# Mutational Analysis of a Minibinder Against Thermostable Hemolysin

The target was a bacterial thermostable hemolysin.

Target sequence: MEAFIKGVYAKSYGAKINVHYPILMSVQDAGGVILSAVGFRYAVHEPLFLEQYLSAPIDELLQSPRDSITEIGNLASNGGGASSFLFAALAAYLHNHDQRYAVVTGTNFIEKRLRMMGLRPQRLAQADPSRLLHHDESWGTYYDTDPHVLAGCVDHGYRRLQAFMGAEYTAHEAPLTTALHYRGDLS

Starting binder sequence: MKRTFKIVLEKTDDDPDADDLDFDLDDDPDGRRITMEFELDDDPGSRRRFWEAATEFFRRRRRR

Co-folded model of the target and the binder:
């Protein structure tokens, strides 16, 4: 999974990033080809990457204990709809692990996509690259996407996805594909 | 036409926080990976079946 994520960010942005999430989740085809991947970490165990952009610790801003907050990052997808299944699986996972908030640094594209799914992410900050403390990574053109720190309630997102996935499916939504338009949407 | 896909969760080897996971040992004797297979077709109910399967899969693996 790490090689896939690094490859997508290099291809999409000319970026050279590190994958430091302790848990990785992916959507794969039957042959083991990765279509989409993401990492996540619990705020209770370590400082979050996105806390570099914030004026206060994430638990203070959300008024929620750190053991209920998860950062999601390094989202890489093939653009073929695999990320929708990945988000649904991740929401089911976090809900069953008693997480209250999911927090991300996301592109303007992913923010619009979340809103189209009926989610209401809260903007906490602009992701200003001058706030980064570590200089061993190169993000290329990533910050041209106007990324923001976004927070969402896991229970609200779980119920919205349950309604979205449980509703009568329309023919507008394409099935999973092996499309070659790779993109990284979460740092 | 049906196509098979997988959701895969994987712990990274070098992070001690990964050991605080409640993964089942079904697919991996080391307990560092779990896999859920699912099928998609042109049937309108395919997404609902995926959601129901994912919800049950992770509910069964809920840490207590």
């Amino acid at each position: 999974m790490e090689a896939f994520i690094k490859g997508v960010y290099a291809k999409s942005y000319g970026a050279k990033i590190n994958v430091h999430y302790p848990i990785l989740m992916s959507v794969q085809d039957a042959g083991g080809v990765i279509l989409s991947a993401v990492g996540f970490r619990y705020a209770v165990h370590e400082p979050l990457f996105l806390e570099q952009y914030l004026s206060a610790p994430i638990d203070e801003l959300l008024q929620s204990p750190r053991d209920s907050i998860t950062e999601i990052g390094n989202l890489a997808s093939n653009g073929g709809g695999a990320s929708s299944f990945l988000f649904a699986a991740l929401a089911a996972y976090l809900h069953n692990h008693d997480q209250r908030y999911a927090v991300v640094t996301g592109t303007n594209f992913i923010e619009k996509r979340l809103r189209m799914m009926g989610l209401r992410p809260q903007r906490l900050a602009q992701a200003d690259p001058s706030r980064l403390l570590h200089h061993d990574e190169s993000w290329g053109t990533y910050y041209d996407t106007d990324p923001h720190v976004l927070a969402g309630c896991v229970d609200h997102g779980y119920r919205r996805l349950q309604a979205f996935m449980g509703a009568e499916y329309t023919a507008h939504e394409a099935p999973l594909t092996t499309a070659l338009h790779y993109r990284g949407d979460l740092s | 036409m049906k196509r098979t896909f997988k959701i895969v969760l994987e712990k990274t080897d070098d992070d001690p926080d990964a050991d605080d996971l409640d993964f089942d040992l079904d697919d991996d004797p080391d307990g560092r990976r779990i896999t859920m297979e699912f099928e998609l077709d042109d049937d309108p109910g395919s997404r609902r079946r995926f959601w129901e399967a994912a919800t049950e899969f992770f509910r069964r693996r809920r840490r207590r």

All structures and binding outcomes described here were predicted by computer rather than measured.

## Mutant 1: V8→A/E10→D/R47→H/R59→D

In the starting binder, the first template, strand residues V8 and E10 paired with the backbone of target S26 and L24, and V8 also touched target M1 and Q28. On the binder helix, R47 lay against target F85 and M165 and formed a salt bridge with E173, while R59 grazed target N96.

Predicted affinity decreased sharply. The strand pairing survived, but A8 lost the valine's packing, and H47 exchanged the salt bridge for contact with target Y169. Either loss may have contributed.

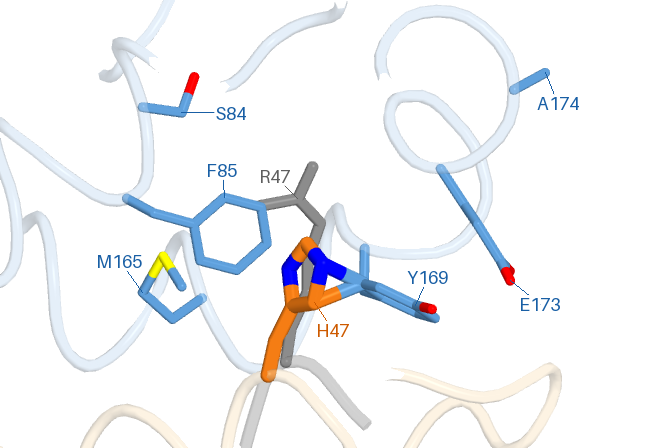
Binder R47→H is shown with the old side chain in gray, the new one in orange, and target residues including F85, M165, Y169 and E173 in blue. Dashes in these pictures mark polar contacts in a single prediction; only those that persist from model to model count as bonds in the text.

## Mutant 2: F23→V/F38→V/R47→A

Binder loop residue F23 brushed target I23 and Y93. F38, on the binder's second strand, shared target F85 with binder R47.

Predicted affinity decreased. The binder shifted, and although V23 reached target Y93 and A47 touched target M165 and Y169, neither V38 nor A47 covered target F85. The smaller side chains probably left that ring less buried.

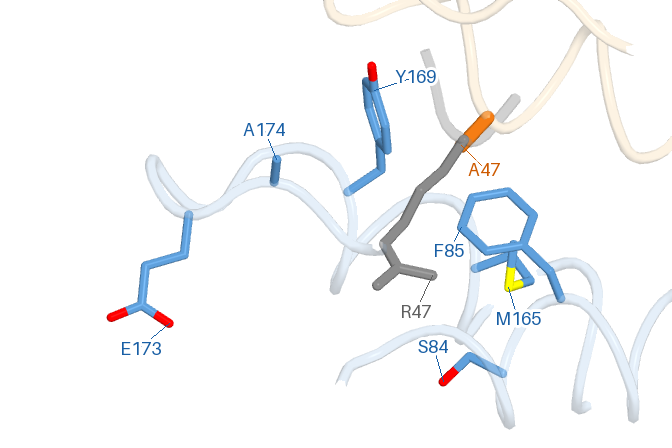
Binder R47→A is shown near target F85, M165, Y169 and E173.

## Mutant 3: F38→Y/R47→W/F58→I

Binder F38 and R47 both bordered target F85. Farther along the binder helix, F58 rested on target A89, A92 and Y93.

The result was a large decrease in predicted affinity. No reliable bound structure emerged, so contacts could not explain it. Crowding around target F85 and loss of the binder F58 ring were both possible causes.

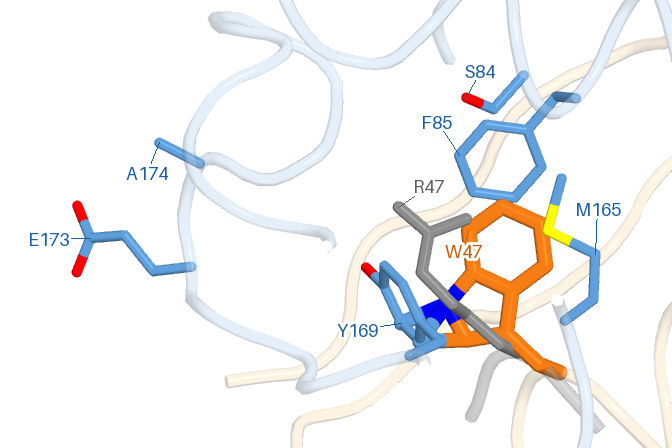
Binder R47→W appears with target F85, M165, Y169 and E173.

## Mutant 4: D19→L/W51→F/A53→Q

Binder helix residue W51 sat among target A88, Y158, L161, Q162 and M165. Neither D19 in the binder loop nor A53 in its helix made steady contact.

Predicted affinity increased, and this mutant became the template. F51 kept all the tryptophan's partners, L19 grazed target P22, and Q53 stayed off the interface. Binder T55 also gained a hydrogen bond to target N96. The smaller ring may have fitted this largely nonpolar pocket better, or removing an acid may have eased repulsion near target E46, but neither effect was isolated.

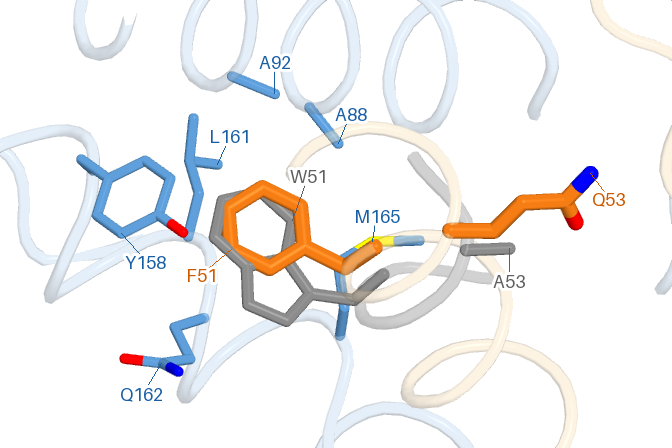
Binder W51→F/A53→Q is shown with target A88, Y158, L161, Q162 and M165.

## Mutant 5: T4→V/A18→Q/R47→T

Binder strand residue T4 paired with the backbone of target A30, and loop residue A18 brushed target H45. Binder R47 contacted target F85, M165, T170 and E173.

Predicted affinity was essentially unchanged, and the template was kept. V4 preserved the backbone bond, while T47 touched only target M165 and Y169. Q18 settled against target P22, Y42 and H45 and hydrogen-bonded to E46, perhaps offsetting the loss of the arginine.

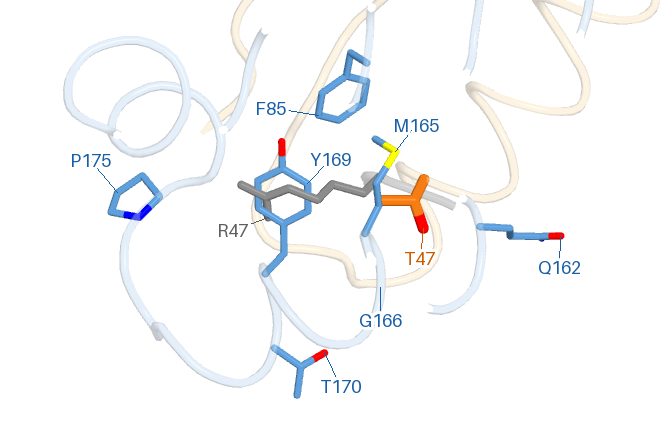
Binder R47→T is drawn beside target F85, M165, Y169 and T170.

## Mutant 6: F23→R/F50→I/F58→S/R62→E

On the binder helix, F50 covered target F85 and M165, and F58 covered target A89, A92 and Y93. Binder F23 skimmed target I23, and R62, near the binder's end, hydrogen-bonded to the backbone of target N96.

Predicted affinity decreased steeply, and the binder could not be placed reliably. Removing rings from nonpolar patches was a plausible cause, though E62 might also have repelled target D98.

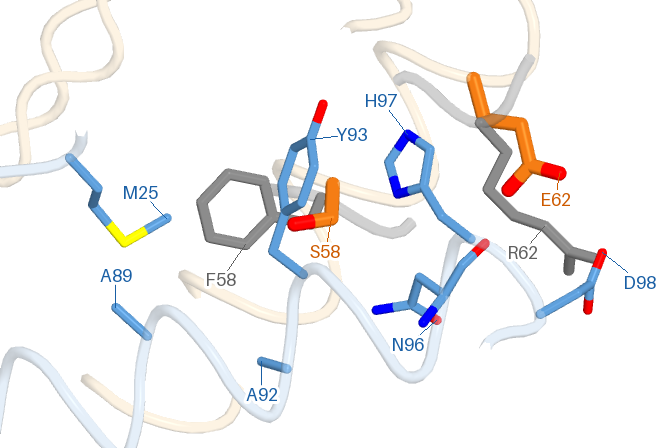
Binder F58→S/R62→E is shown with target A89, A92, Y93, N96 and D98.

## Mutant 7: L21→F/R47→N/F50→N/R62→A

Binder loop residue L21 lightly touched target I23, Y93 and H97. Binder R47 and F50 shared target F85 and M165, while R62 bonded to target N96.

A large decrease in predicted affinity followed, with no dependable structure to interpret. Short, polar asparagines were probably poor partners for the target's phenylalanine and methionine, although the other mutations could have contributed.

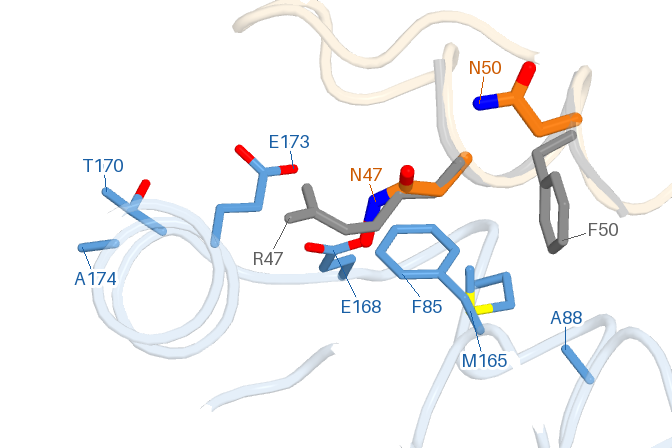
Binder R47→N/F50→N appears near target F85, A88, M165 and E173.

## Mutant 8: K6→F/L21→I/R48→A/T55→S

Binder strand residue K6 paired with and lay against target Q28, while L21 made only glancing contacts. In the binder helix, R48 formed a backbone hydrogen bond with target M165, and T55 bonded to target N96 and Y158.

This combination increased predicted affinity and became the new template. F6 kept the strand pairing and covered target D29 and A30, and I21 nestled against target F40 and Y93. Neighboring binder D20 gained hydrogen bonds to target Y42 and H97. S55 retained the threonine's hydrogen bonds, whereas A48 lost the backbone bond. A better seated loop and added strand packing probably outweighed that loss, though no single mutation could be credited.

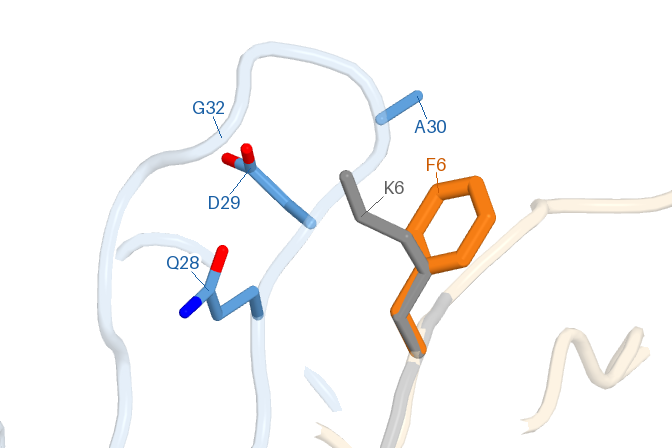
Binder K6→F is shown beside target Q28, D29 and A30.

## Mutant 9: L19→Q/A54→I/S55→T/R61→H

In the new template, binder L19 lay against target I23, F40, R41 and Y42. On the binder helix, A54 grazed target A89 and A92, S55 bonded to target N96 and Y158, and R61 brushed target H97.

Predicted affinity decreased. I54 and T55 added packing against target A89 and Y158, respectively, but Q19 only skimmed target H45, and H61 made no steady contact. Losing the leucine's nonpolar anchorage seemed the likeliest cause.

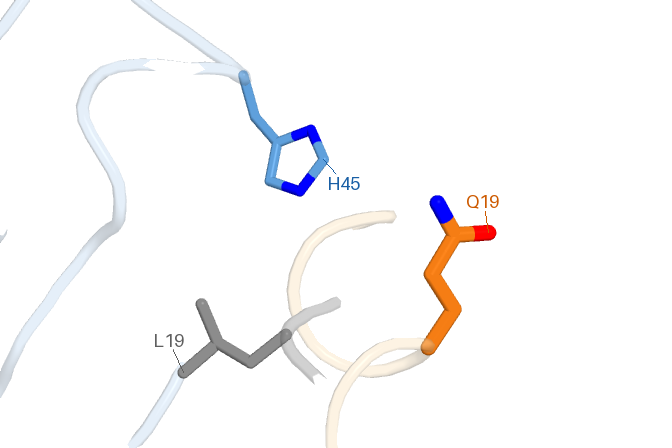
Binder L19→Q is shown near target H45, with the old binder superimposed on the new pose.

## Mutant 10: I7→H/D20→E/S55→M/F58→Y

Binder I7 sat among target M25, V27 and A89, adjoining the patch beneath binder F58. Binder D20 hydrogen-bonded to target Y42 and H97, and S55 to target N96 and Y158.

Predicted affinity decreased greatly, and no trustworthy complex was obtained. H7 and Y58 may have brought polar groups into a nonpolar region, while methionine could not replace the serine's hydroxyl.

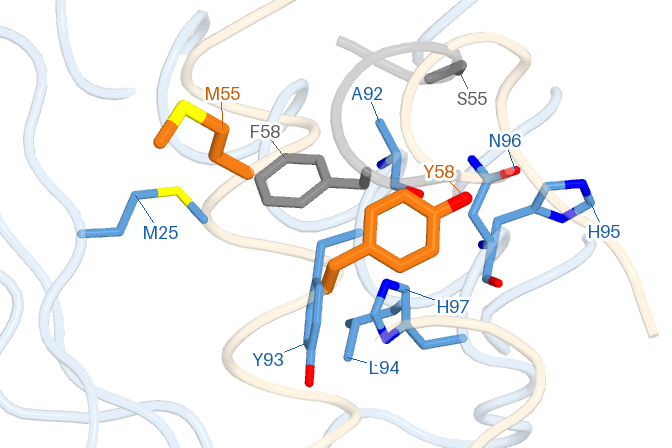
Binder F58→Y/S55→M is superimposed on the template's pose, near target M25, A92, Y93, N96 and H97.

## Mutant 11: I7→W/D20→V/F38→L

Binder I7 occupied the space between target M25, V27 and A89. D20 tied the binder loop to target Y42 and H97, and F38 touched target F85.

The decrease in predicted affinity was large, and the binder's placement was uncertain. Tryptophan may have been too bulky for the isoleucine's site, and valine lacked the aspartate's hydrogen-bonding side chain.

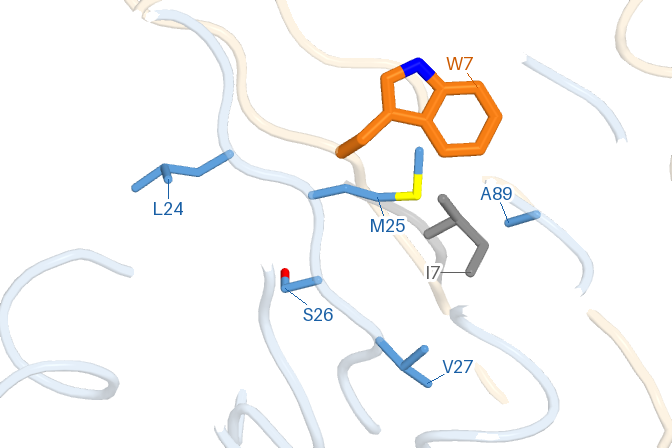
Binder I7→W is overlaid on the template's pose, beside target M25, V27 and A89.

## Mutant 12: E10→Q/E52→L/R59→A

Binder E10 touched target M1 and paired with target L24. On the binder helix, E52 hydrogen-bonded to target Q162, and R59 grazed target N96.

These mutations decreased predicted affinity. Q10 kept its backbone pairing but lost target M1, and L52 merely brushed target Q162. Those lost contacts may explain the decrease, since a leucine side chain cannot accept a hydrogen bond.

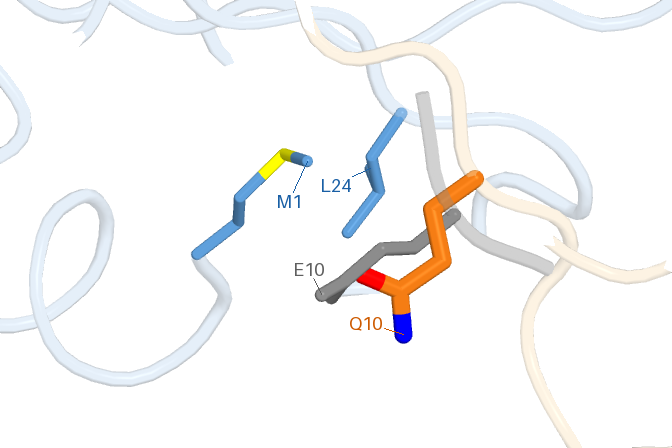
Binder E10→Q is shown with target M1 and L24.

## Mutant 13: V8→N/A48→Y/S55→H

Binder V8 rested on target M1 and Q28, A48 skimmed target M165 and G166, and S55 bonded to target N96 and Y158.

Predicted affinity decreased even though new contacts formed. N8 hydrogen-bonded to target Q28, Y48 reached target Q162, and H55 added a bond to target N96. However, the valine's packing disappeared, as in mutant 1, suggesting that a polar bond was a poor substitute for nonpolar contact there.

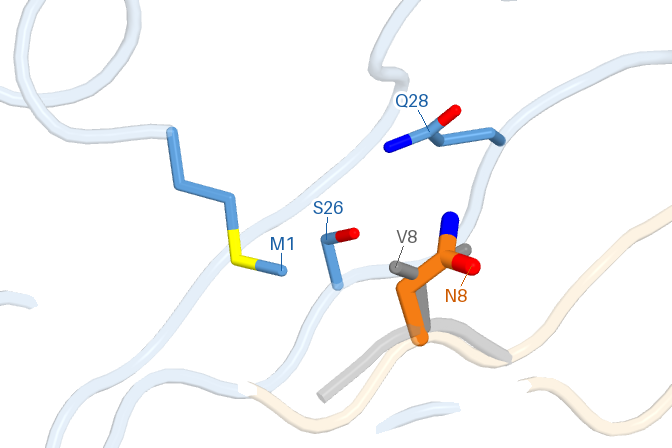
Binder V8→N appears beside target M1, S26 and Q28.

## Mutant 14: R3→S/F6→Y/I7→V

Along the binder's first strand, R3 bonded to the backbone of target L176, F6 covered target D29 and A30, and I7 touched target M25, V27 and A89.

The outcome was a decrease in predicted affinity. Y6 reproduced the phenylalanine's contacts, but S3 made no steady contact and V7 no longer reached target V27. The shortened side chains were therefore the more likely causes.

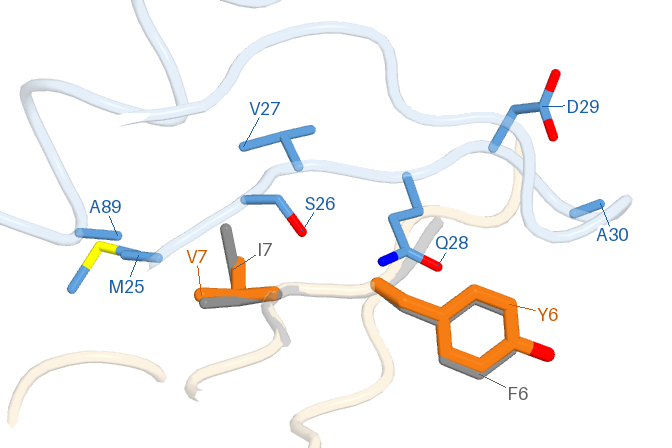
Binder F6→Y/I7→V is shown with target M25, V27, D29, A30 and A89.

## Mutant 15: I7→V/D17→L/F23→D

Binder I7 spanned target M25, V27 and A89. In the binder loop, D17 grazed target H45, and F23 leaned on target I23.

Predicted affinity decreased. V7 again missed target V27, and D23 lost target I23. Binder L19 also parted from target F40 and Y42, and binder D20 lost its bond to target Y42. Both an underfilled site and a loosened loop may have mattered.

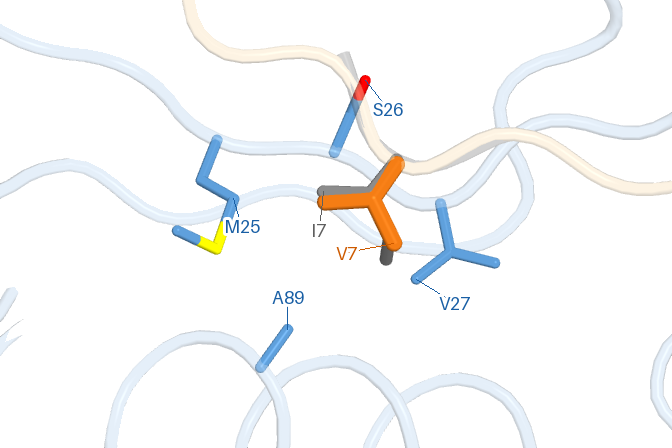
Binder I7→V is drawn with target M25, S26, V27 and A89.

## Mutant 16: R3→I/T12→M/P44→Y/R47→M

Binder R3 bonded to the backbone of target L176, and loop residue T12 to that of target Y21 and P22. Early in the binder helix, P44 touched target T170, and R47 touched target F85, M165 and Y169.

This mutant showed decreased predicted affinity. M47 kept the arginine's partners, but Y44 made no steady contact. I3 touched target T177 and M12 stayed against target P22 and L24, yet both gave up side-chain hydrogen bonds to the target backbone, a plausible source of the decrease.

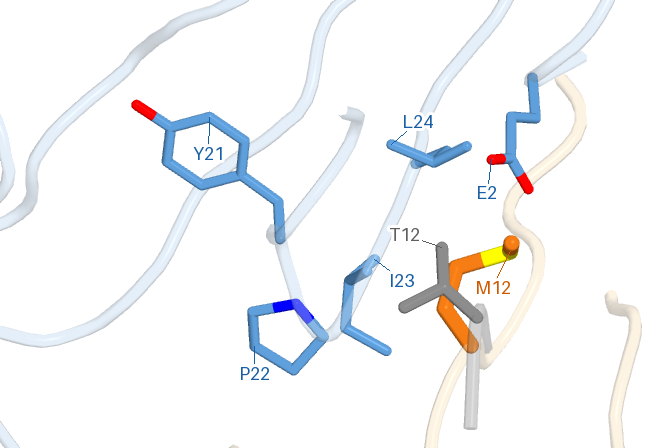
Binder T12→M is shown near target Y21, P22, I23 and L24.

## What the target wants from a binder

The best design was mutant 8, which carried K6→F/D19→L/L21→I/R48→A/W51→F/A53→Q/T55→S and had higher predicted affinity than the starting binder.

Final binder sequence: MKRTFFIVLEKTDDDPDALDIDFDLDDDPDGRRITMEFELDDDPGSRARFFEQASEFFRRRRRR

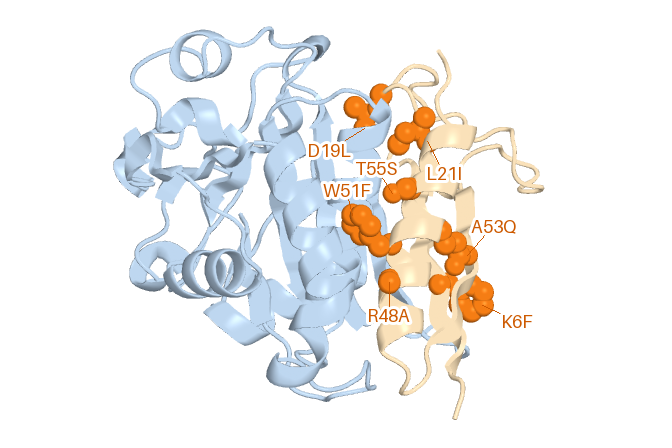
The final complex is shown with the target in pale blue, the binder in pale orange, and side chains that differ from the start as orange spheres.

Because mutations were always combined, preferences at individual positions remained inferences. The predictions favored a binder strand paired with the target backbone from L24 to A30, carrying nonpolar side chains at F5, F6, I7, V8 and L9. Every mutant replacing binder I7 or V8 had lower predicted affinity. At either end, binder R3 and T12 supplied side-chain hydrogen bonds to the target backbone.

They also favored phenylalanines against the target's helices: binder F38 and F50 on target F85, binder F51 beside target A88 and L161, and binder F58 over target A89, A92 and Y93. In the binder loop, the preferred arrangement was nonpolar L19, I21 and F23 around a hydrogen-bonding D20. Binder E52, S55 and R62 added polar contacts with target Q162, Y158, N96 and D98. The salt bridge from binder R47 to target E173 appeared dispensable, since the best design lacked it.

The predictions argued against resizing binder I7, making the nonpolar anchors smaller or polar, and replacing hydrogen-bonding side chains at the rim with purely nonpolar ones.